Engineer: The target is the LTD domain of intermediate filament protein ifa-2 from Caenorhabditis elegans: SRTSYQRSAKGNVAIKETSPEGKFVILENTHRAKEEPLGDWKLKRKIDGKREIVFTFPSDYILHPFQSVKIFARGQGIANPPEVLIFEGDETFGVGANVQTILYNNKGEERATHIQRQ

The starting design is an antibody Fv: VH: QVQLVQSGAEVKKPGSSVKVSCKASGYTFTGSSISWVRQAPGQGLEWIGGIIPFIDLINYNAKFQGRVTITVDKSTTTAYMELSSLRSEDTAVYFCARRNNISAARGMDVWGQGTTVTVSS VL: DIQMTQSPSSLSASVGDRVTITCKASQSIDNRLAWYQQKPGKAPKFLIYAASNLQSGVPDRFSGSGSGTDFTLTISSLQPEDFATYFCQQSLIYPWTFGQGTKLEIK

Backbone model:
């Protein structure tokens, strides 16, 4: 079978990669000079229209110019802030055929998407 | 104790170069960024540039682009700023400053003592 | 580059006075504004981050407010040690830039 991906971003922060095994999500700041304050921003994943998983950024988090951040599910990696964060809510970010990952700012506005379809 | 200790005062002739060191101690060096800021006599603060070691990002103020080089030596936890083609208007106190970058929206919370660079013929 | 303009450039005040210093950015910097205090011959001292948060060890007579383009530093009751030059600084977009400074002097 074939898996397709569709991504979009309304600003400088993009969802670069989601692990098909539910191990991690990677975001990146694509701007060379602008810091992106992501404090209290939320990364939401909806798995096959059923399960929703929510990761919330620490309140003072900044994604620096050209920085990537890798967010591992609990037990899937070792924390190394600011480069590596842990989603403590579950040992997985979920696995499914149709997975919608959306980044919301601290006002609840959609800023980036990554959609997996199988 | 978090500390930045800078090299001593320099007297330079126009056209020469100066390299100022900034030795960091008391914190995880690679987890923070270092900026260089100067202050001419009686004047305000001017950001020269900075380095974020963990992502190898260096940013320079365009005013100094081509004349300034910022480097770090991770093994000695020392940052350096070298300014070339010196002019009399480069006479200033040069500061290094640490920004805590553990993802906090913080300013430059630790400063070195300053290095006076005097450029005169 | 983002220009930071402070008002006033200098100010005379007495111990016990309430003092307000303003800082204006040429474009929105959200809350990415810091305040520093500098005494002659010394390095700047960090006071406030993210527009309104006091750095550890800073007396609570200091306060900051604002977001977007307009920011204020307030000292609610001046003490003798508060006479200094104050700088604002934006840290949203490189190059980082400072205001020109506000010199606070004894009246």
């Amino acid at each position: 079978s074939r898996t397709s991906y569709q991504r979009s971003a309304k600003g400088n922060v993009a969802i670069k990669e989601t692990s098909p095994e539910g191990k991690f999500v990677i975001l990146e700041n694509t701007h060379r000079a602008k810091e992106e304050p992501l404090g209290d921003w939320k990364l939401k994943r909806k798995i096959d229209g059923k399960r929703e998983i929510v990761f919330t950024f620490p309140s003072d988090y900044i994604l620096h110019p050209f920085q990537s951040v890798k967010i591992f599910a609990r037990g899937q990696g070792i924390a190394n802030p600011p480069e590596v964060l842990i989603f403590e809510g579950d040992e997985t970010f979920g696995v499914g055929a149709n997975v919608q990952t959306i980044l919301y700012n601290n006002k609840g506005e959609e800023r980036a998407t990554h959609i997996q379809r199988q | 104790q978090v500390q930045l200790v800078q090299s001593g005062a320099e007297v330079k002739k126009p056209g020469s170069s100066v390299k100022v060191s900034c030795k960091a101690s008391g914190y995880t060096f690679t987890g923070s960024s270092i900026s260089w800021v100067r202050q001419a006599p009686g004047q305000g603060l001017e950001w020269i540039g900075g380095i974020i070691p963990f992502i190898d990002l260096i940013n320079y103020n365009a005013k100094f682009q081509g004349r300034v080089t910022i480097t770090v030596d991770k093994s000695t936890t020392t940052a350096y700023m070298e300014l070339s083609s010196l002019r009399s208007e480069d006479t200033a106190v040069y500061f290094c400053a640490r920004r805590n970058n553990i993802s906090a929206a913080r300013g430059m919370d630790v400063w070195g003592q300053g290095t006076t660079v005097t450029v005169s013929s | 580059d983002i220009q930071m303009t402070q008002s006033p450039s200098s100010l005379s005040a007495s111990v016990g006075d309430r003092v307000t210093i303003t800082c204006k950015a040429s474009q929105s910097i959200d809350n990415r504004l810091a305040w520093y205090q500098q005494k002659p011959g010394k390095a700047p001292k960090f006071l406030i981050y993210a527009a309104s948060n006091l750095q550890s060890g800073v007396p609570d007579r200091f306060s900051g407010s604002g977001s977007g383009t307009d920011f204020t530093l307030t000292i609610s009751s001046l003490q003798p040690e508060d006479f200094a030059t104050y700088f604002c600084q934006q840290s949203l977009i490189y190059p980082w830039t400072f205001g020109q400074g506000t010199k606070l002097e004894i009246k």

How does it sit?

Analyst: Every structure and outcome here comes from computer prediction rather than experiment. Numbering runs sequentially along each chain.

The antibody mostly covers loops. In CDR-H2, heavy-chain Ile52, Phe54, Ile55 and Leu57 lie over target His64, Pro65, Gln67, Pro82 and Glu83. CDR-H3 forms backbone hydrogen bonds with target Asp60 and Tyr61, while CDR-L3 follows target Ala33 to Glu35. That glutamate makes salt bridges with heavy-chain Arg99 and light-chain Arg32.

Engineer: The first candidate has asparagine in place of heavy-chain Ile55, threonine in place of heavy-chain Ile58 and glutamate in place of light-chain Leu92. What happens?

Analyst: Ile55 touches target Gln67, and Ile58 has no steady partner. Leu92 rests against target Lys34 and pairs backbones with Glu35. Computed binding probably goes down, so the start remains the incumbent. No reliable pose emerges to show which mutation matters.

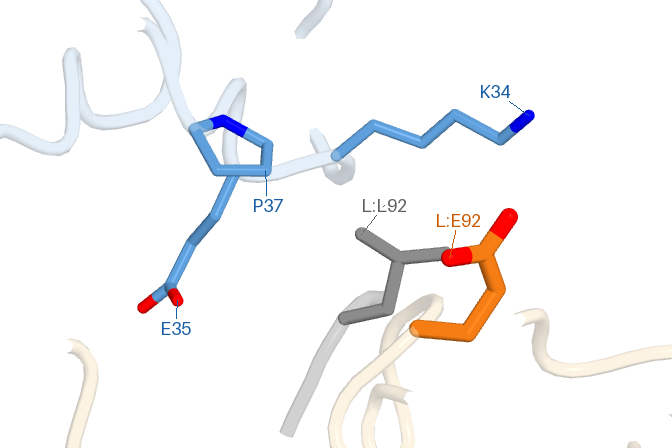
Glutamate in place of light-chain Leu92, with the old side chain gray, the new one orange, and target Lys34, Glu35 and Pro37 blue. Here and below, any dashes link polar atoms that lie close in one sampled model; only those that persist from model to model count as bonds in the text.

Engineer: What about phenylalanine in place of heavy-chain Ile102, with glutamate in place of light-chain Leu92?

Analyst: Ile102 has no consistent contact, and Leu92 lies along target Lys34 and Glu35. The pair is predicted to weaken binding, and the pose is again uncertain. The new glutamate might repel target Glu35, but its effect is not isolated.

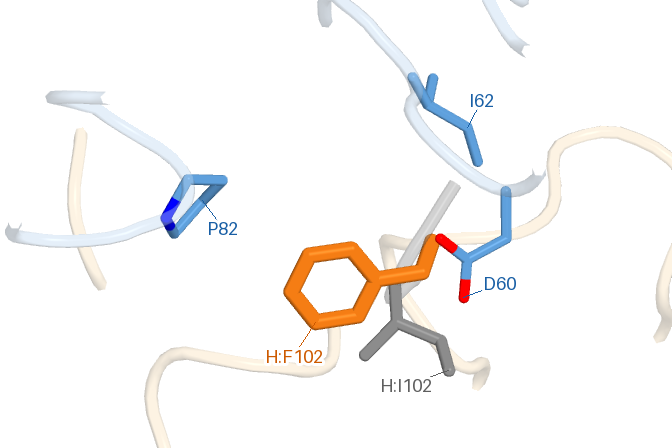
Phenylalanine in place of heavy-chain Ile102, with target Asp60, Ile62 and Pro82 and the old binder overlaid on the new pose.

Engineer: And asparagine in place of heavy-chain Ile55 alone?

Analyst: Replacing this isoleucine, which leans on target Gln67, is predicted to strengthen binding, and the candidate becomes the incumbent. Asn55 only grazes target Pro65, Phe66 and Gln67, while heavy-chain Asn101 gains contact with target His64. A small polar amide may suit the start of this target strand better than a branched hydrocarbon.

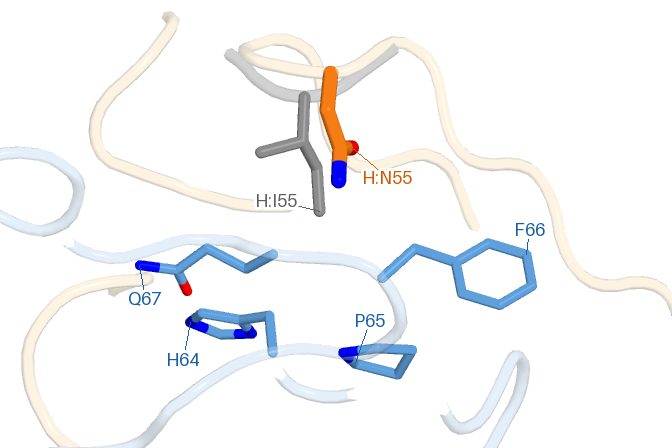
Asparagine in place of heavy-chain Ile55, beside target His64, Pro65, Phe66 and Gln67.

Engineer: With that kept, how does arginine in place of heavy-chain Ser103 fare?

Analyst: The serine just brushes target Asp60 and Ile62. Computed binding goes down. Arg103 makes a backbone hydrogen bond with Asp60 but no salt bridge, and light-chain Ile93 loses contact with target Ala33. The long side chain may disturb the fit without finding a partner for its charge.

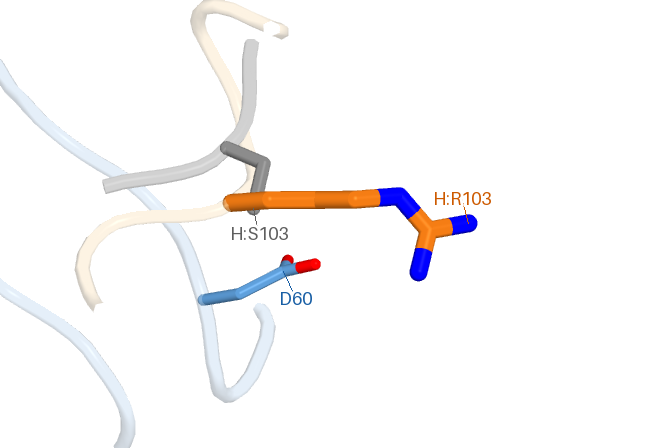
Arginine in place of heavy-chain Ser103, with target Asp60.

Engineer: What does serine in place of heavy-chain Ala104 do?

Analyst: The alanine pairs backbones with target Asp60 and touches Ile62. Computed binding probably goes down. Serine keeps those contacts and adds hydrogen bonds to the target backbone from Asp60 to Ile62, but light-chain Arg32 loses its salt bridge to target Glu35. That loss may outweigh the local gains.

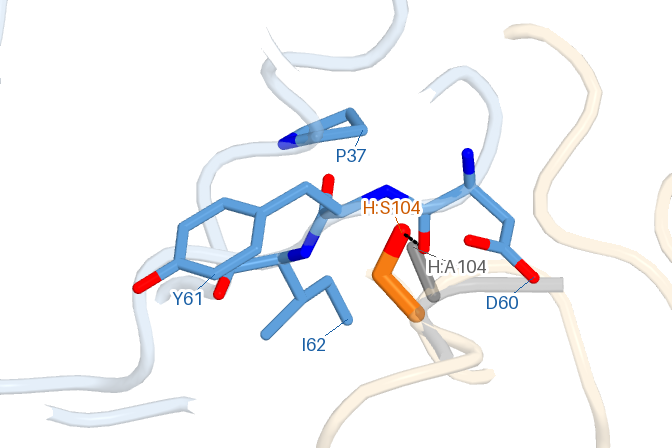
Serine in place of heavy-chain Ala104, among target Pro37, Asp60, Tyr61 and Ile62.

Engineer: Suppose that serine comes with tyrosine in place of heavy-chain Ile102?

Analyst: In the incumbent, Ile102 lies against target Pro81 and Pro82, while Ala104 meets target Asp60 and Ile62. Computed binding goes down sharply, leaving no dependable pose. Both candidates with an aromatic ring at heavy-chain 102 fare poorly, which hints at crowding, though neither tests the ring alone.

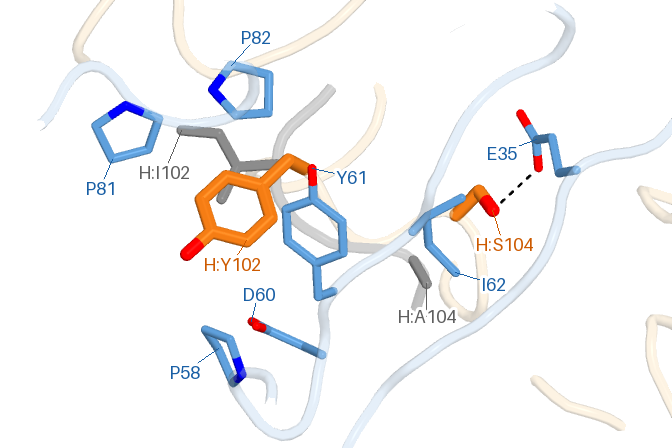
Tyrosine in place of heavy-chain Ile102 and serine in place of heavy-chain Ala104, with target Asp60, Ile62, Pro81 and Pro82.

Engineer: How about leucine in place of heavy-chain Asn101 and histidine in place of light-chain Leu92?

Analyst: Asn101 touches target His64 and hydrogen-bonds to it through its own backbone. Leu92 still holds target Lys34 and Glu35. This candidate is predicted to strengthen binding greatly, and both mutations pass into the incumbent.

The new residues preserve those contacts. Elsewhere, heavy-chain Asn55 bonds to the backbone of target Pro65 and heavy-chain Leu57 reaches target Arg32, while heavy-chain Ile52 eases off target His64. The benefit may come from how CDR-H2 settles, and neither mutation can take sole credit.

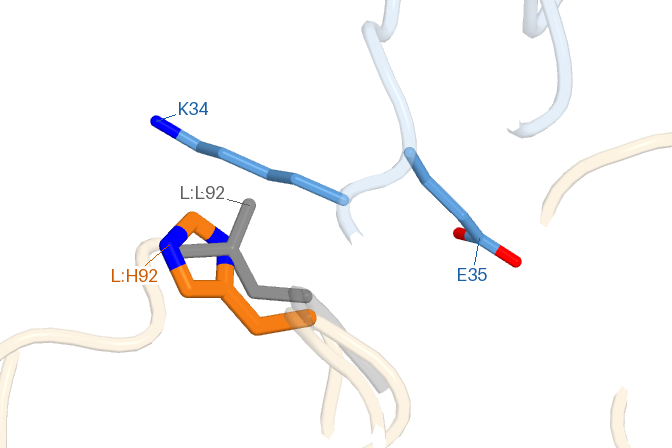
Histidine in place of light-chain Leu92, beside target Lys34 and Glu35.

Engineer: What follows from asparagine in place of heavy-chain Ile52 and methionine in place of heavy-chain Asn59?

Analyst: Ile52 skims target His64 and Pro65, and Asn59 hydrogen-bonds to the backbone of target Arg32. Computed binding goes down a long way. Asn52 hardly meets His64, and Met59 touches target Ala33 but has no amide to supply the old bond. Heavy-chain Asn55 and Leu57 also release target Pro65, suggesting that the pair loosens CDR-H2.

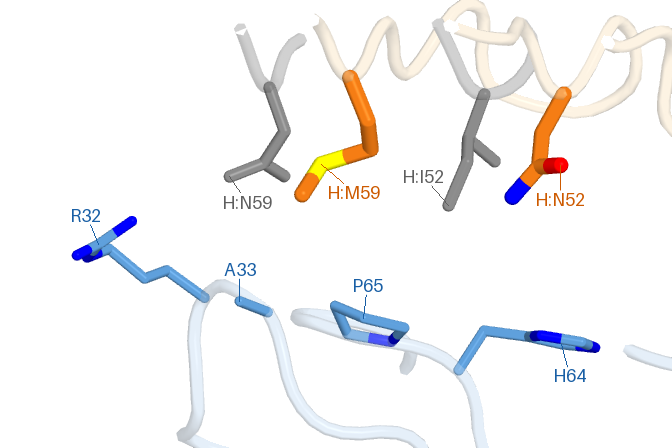
Methionine in place of heavy-chain Asn59 and asparagine in place of heavy-chain Ile52, with target Arg32, Ala33, His64 and Pro65.

Engineer: Take three heavy-chain mutations: phenylalanine in place of Asn55, aspartate in place of Ile58 and isoleucine in place of Leu101.

Analyst: Asn55 bonds to the backbone of target Pro65 and Phe66. The backbones of Ile58 and Leu101 bond to target Arg32 and His64, respectively. Together the mutations are predicted to weaken binding.

Phe55 now lies against target His64, Gln67 and Pro82, Ile101 also meets Pro82, and Asp58 finds no stable partner. The added nonpolar contact apparently cannot replace the lost hydrogen bonds.

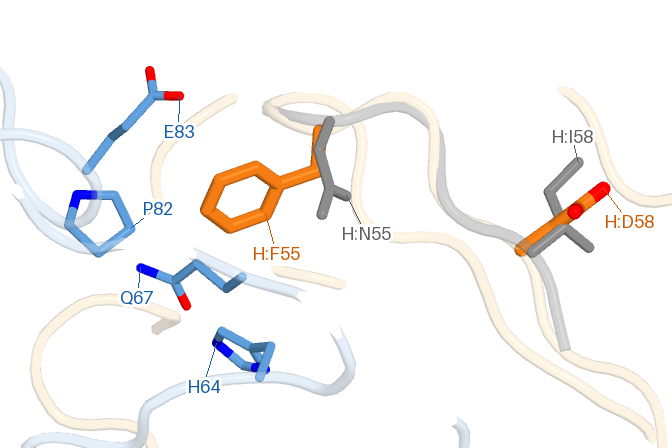
Phenylalanine in place of heavy-chain Asn55 and aspartate in place of heavy-chain Ile58, with target His64, Gln67, Pro82 and Glu83 and the old binder overlaid on the new pose.

Engineer: And tryptophan in place of heavy-chain Ala105, with aspartate in place of light-chain Ile93?

Analyst: Ala105 lightly touches target Asp60 and Ile62, while Ile93 covers target Ala33 and Lys34. Computed binding goes down steeply. Trp105 reaches target Pro37 and Asp60, and Asp93 forms a salt bridge with Lys34. However, light-chain His92 loses its hold on target Lys34 and Glu35, so the new contacts may come at the cost of CDR-L3's alignment.

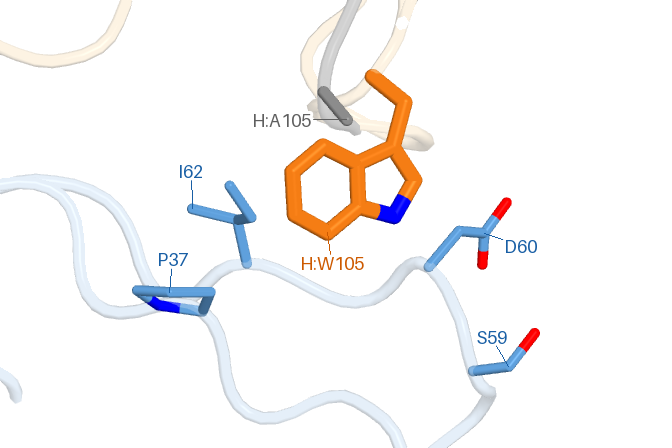
Tryptophan in place of heavy-chain Ala105, with target Pro37, Ser59, Asp60 and Ile62.

Engineer: What about glycine in place of Ser32, serine in place of Ala104 and proline in place of Ala105, all heavy-chain?

Analyst: Ser32 has no regular target contact, Ala104 rests on target Ile62, and Ala105 grazes target Asp60 and Ile62. Computed binding goes up, and all three join the incumbent.

The backbone of Ser104 bonds to target Asp60, while Gly32 and Pro105 make no lasting contact. Heavy-chain Arg106 now bonds to the backbone of target Asp60 and lies against Ile62. Proline may restrain the loop in a useful shape, though the mutations are not separated. Since the serine alone is probably unfavorable earlier, its neighbors may matter.

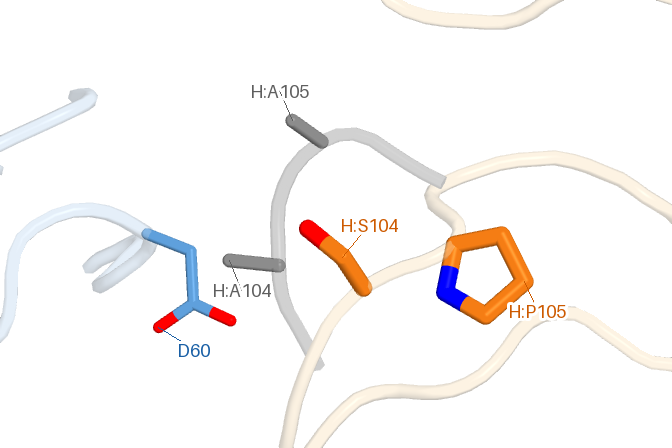
Serine in place of heavy-chain Ala104 and proline in place of heavy-chain Ala105, with target Asp60 and the old binder overlaid on the new pose.

Engineer: Next is tyrosine in place of heavy-chain Leu101, with glutamate in place of both light-chain His92 and Ile93.

Analyst: Leu101 holds target His64, and the light-chain pair follows target Ala33 to Glu35. The combination is predicted to weaken binding greatly, with no trustworthy pose to explain why. Repulsion near target Glu35 would fit the other candidates with acids in CDR-L3, but the bulky tyrosine could also contribute.

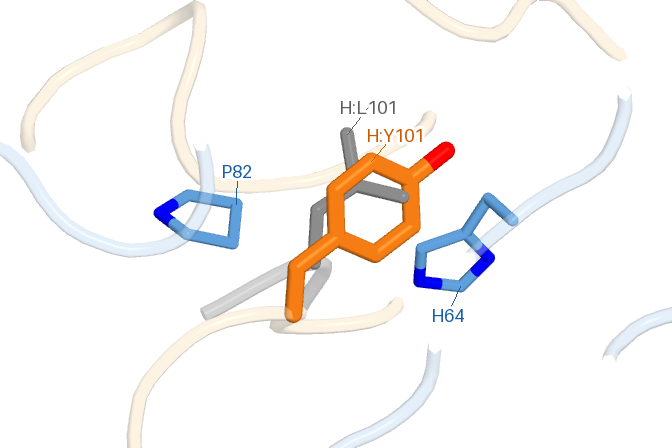
Tyrosine in place of heavy-chain Leu101, with target His64 and Pro82.

Engineer: How do lysine in place of heavy-chain Phe54 and glutamine in place of heavy-chain Asn59 fare?

Analyst: Phe54 spans target His64, Gln67, Pro82 and Glu83. Asn59 bonds to both the backbone and side chain of target Arg32. Computed binding goes down by a wide margin.

Lys54 gains a salt bridge to target Glu83 and a hydrogen bond to Asn80, while Gln59 keeps only the bond to the backbone. The antibody shifts, and heavy-chain Asn55 and Leu57 lose their hold on target Pro65. A charge pair seems a poor substitute for the ring's broad coverage, although the longer glutamine may share responsibility.

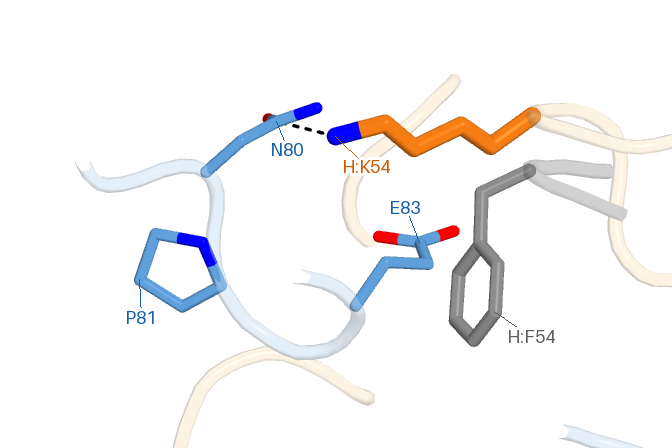
Lysine in place of heavy-chain Phe54, with target Asn80, Pro81 and Glu83 and the old binder overlaid on the new pose.

Engineer: And asparagine in place of light-chain Arg32, with glutamine in place of light-chain His92?

Analyst: The arginine forms a salt bridge with target Glu35 and touches Pro37. His92 meets target Lys34 and pairs backbones with Glu35. These mutations are predicted to weaken binding. Asn32 merely brushes target Pro37, and Gln92 only skims target Ala33 to Glu35, so a looser grip around Glu35 is the likely cause.

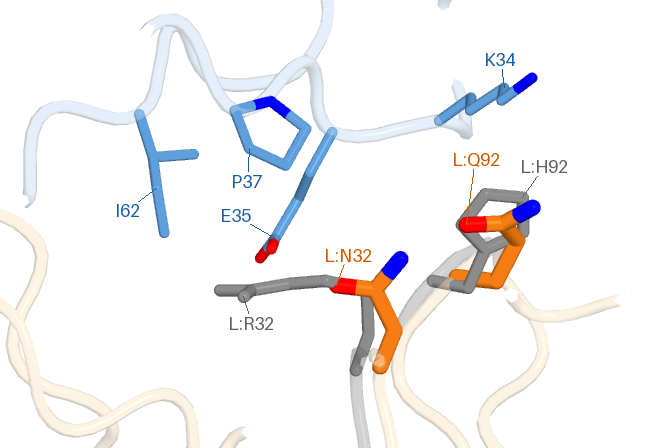
Glutamine in place of light-chain His92 and asparagine in place of light-chain Arg32, with target Lys34, Glu35, Pro37 and Ile62.

Engineer: Which design comes out best overall?

Analyst: The incumbent with heavy-chain Gly32, Asn55, Leu101, Ser104 and Pro105, plus light-chain His92: VH: QVQLVQSGAEVKKPGSSVKVSCKASGYTFTGGSISWVRQAPGQGLEWIGGIIPFNDLINYNAKFQGRVTITVDKSTTTAYMELSSLRSEDTAVYFCARRNLISSPRGMDVWGQGTTVTVSS VL: DIQMTQSPSSLSASVGDRVTITCKASQSIDNRLAWYQQKPGKAPKFLIYAASNLQSGVPDRFSGSGSGTDFTLTISSLQPEDFATYFCQQSHIYPWTFGQGTKLEIK

Its computed binding is far above the start's, and its interface is predicted with confidence.

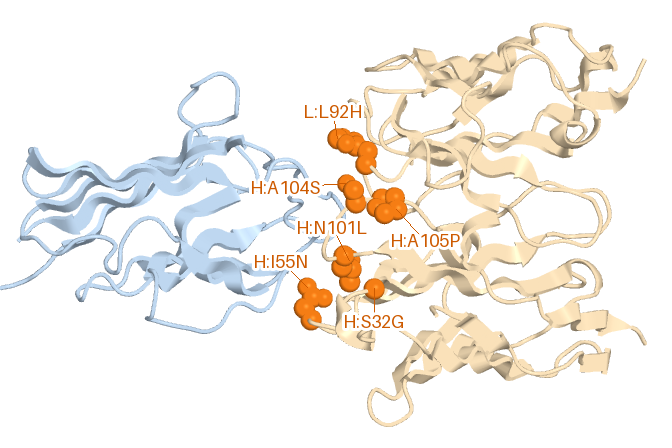
The whole final complex, with the target pale blue, the binder pale orange and side chains that differ from the start as orange spheres.

Engineer: What does this target want from a binder?

Analyst: Around target Glu35, the predictions favor arginines at heavy-chain 99 and light-chain 32. Light-chain His92, Ile93 and Tyr94 supply ring and nonpolar side chains along the same target loop, with backbone pairing at either end.

Around target His64 to Gln67, they favor an aromatic ring at heavy-chain 54, a small amide at 55 and leucines at 57 and 101. Heavy-chain Asn59 offers another short amide to target Arg32. In CDR-H3, Ile102 meets target Pro81, and compact residues at heavy-chain 103 to 105 accompany Arg106's contact with target Asp60 and Ile62. Only Asn55 shows its benefit as a single mutation.

The predictions disfavor candidates with acids at light-chain 92 or 93, aromatics at heavy-chain 101, 102 or 105, or arginine at heavy-chain 103, though most of that evidence comes from combined mutations. They also argue against gaining a new salt bridge at the expense of established packing and backbone hydrogen bonds.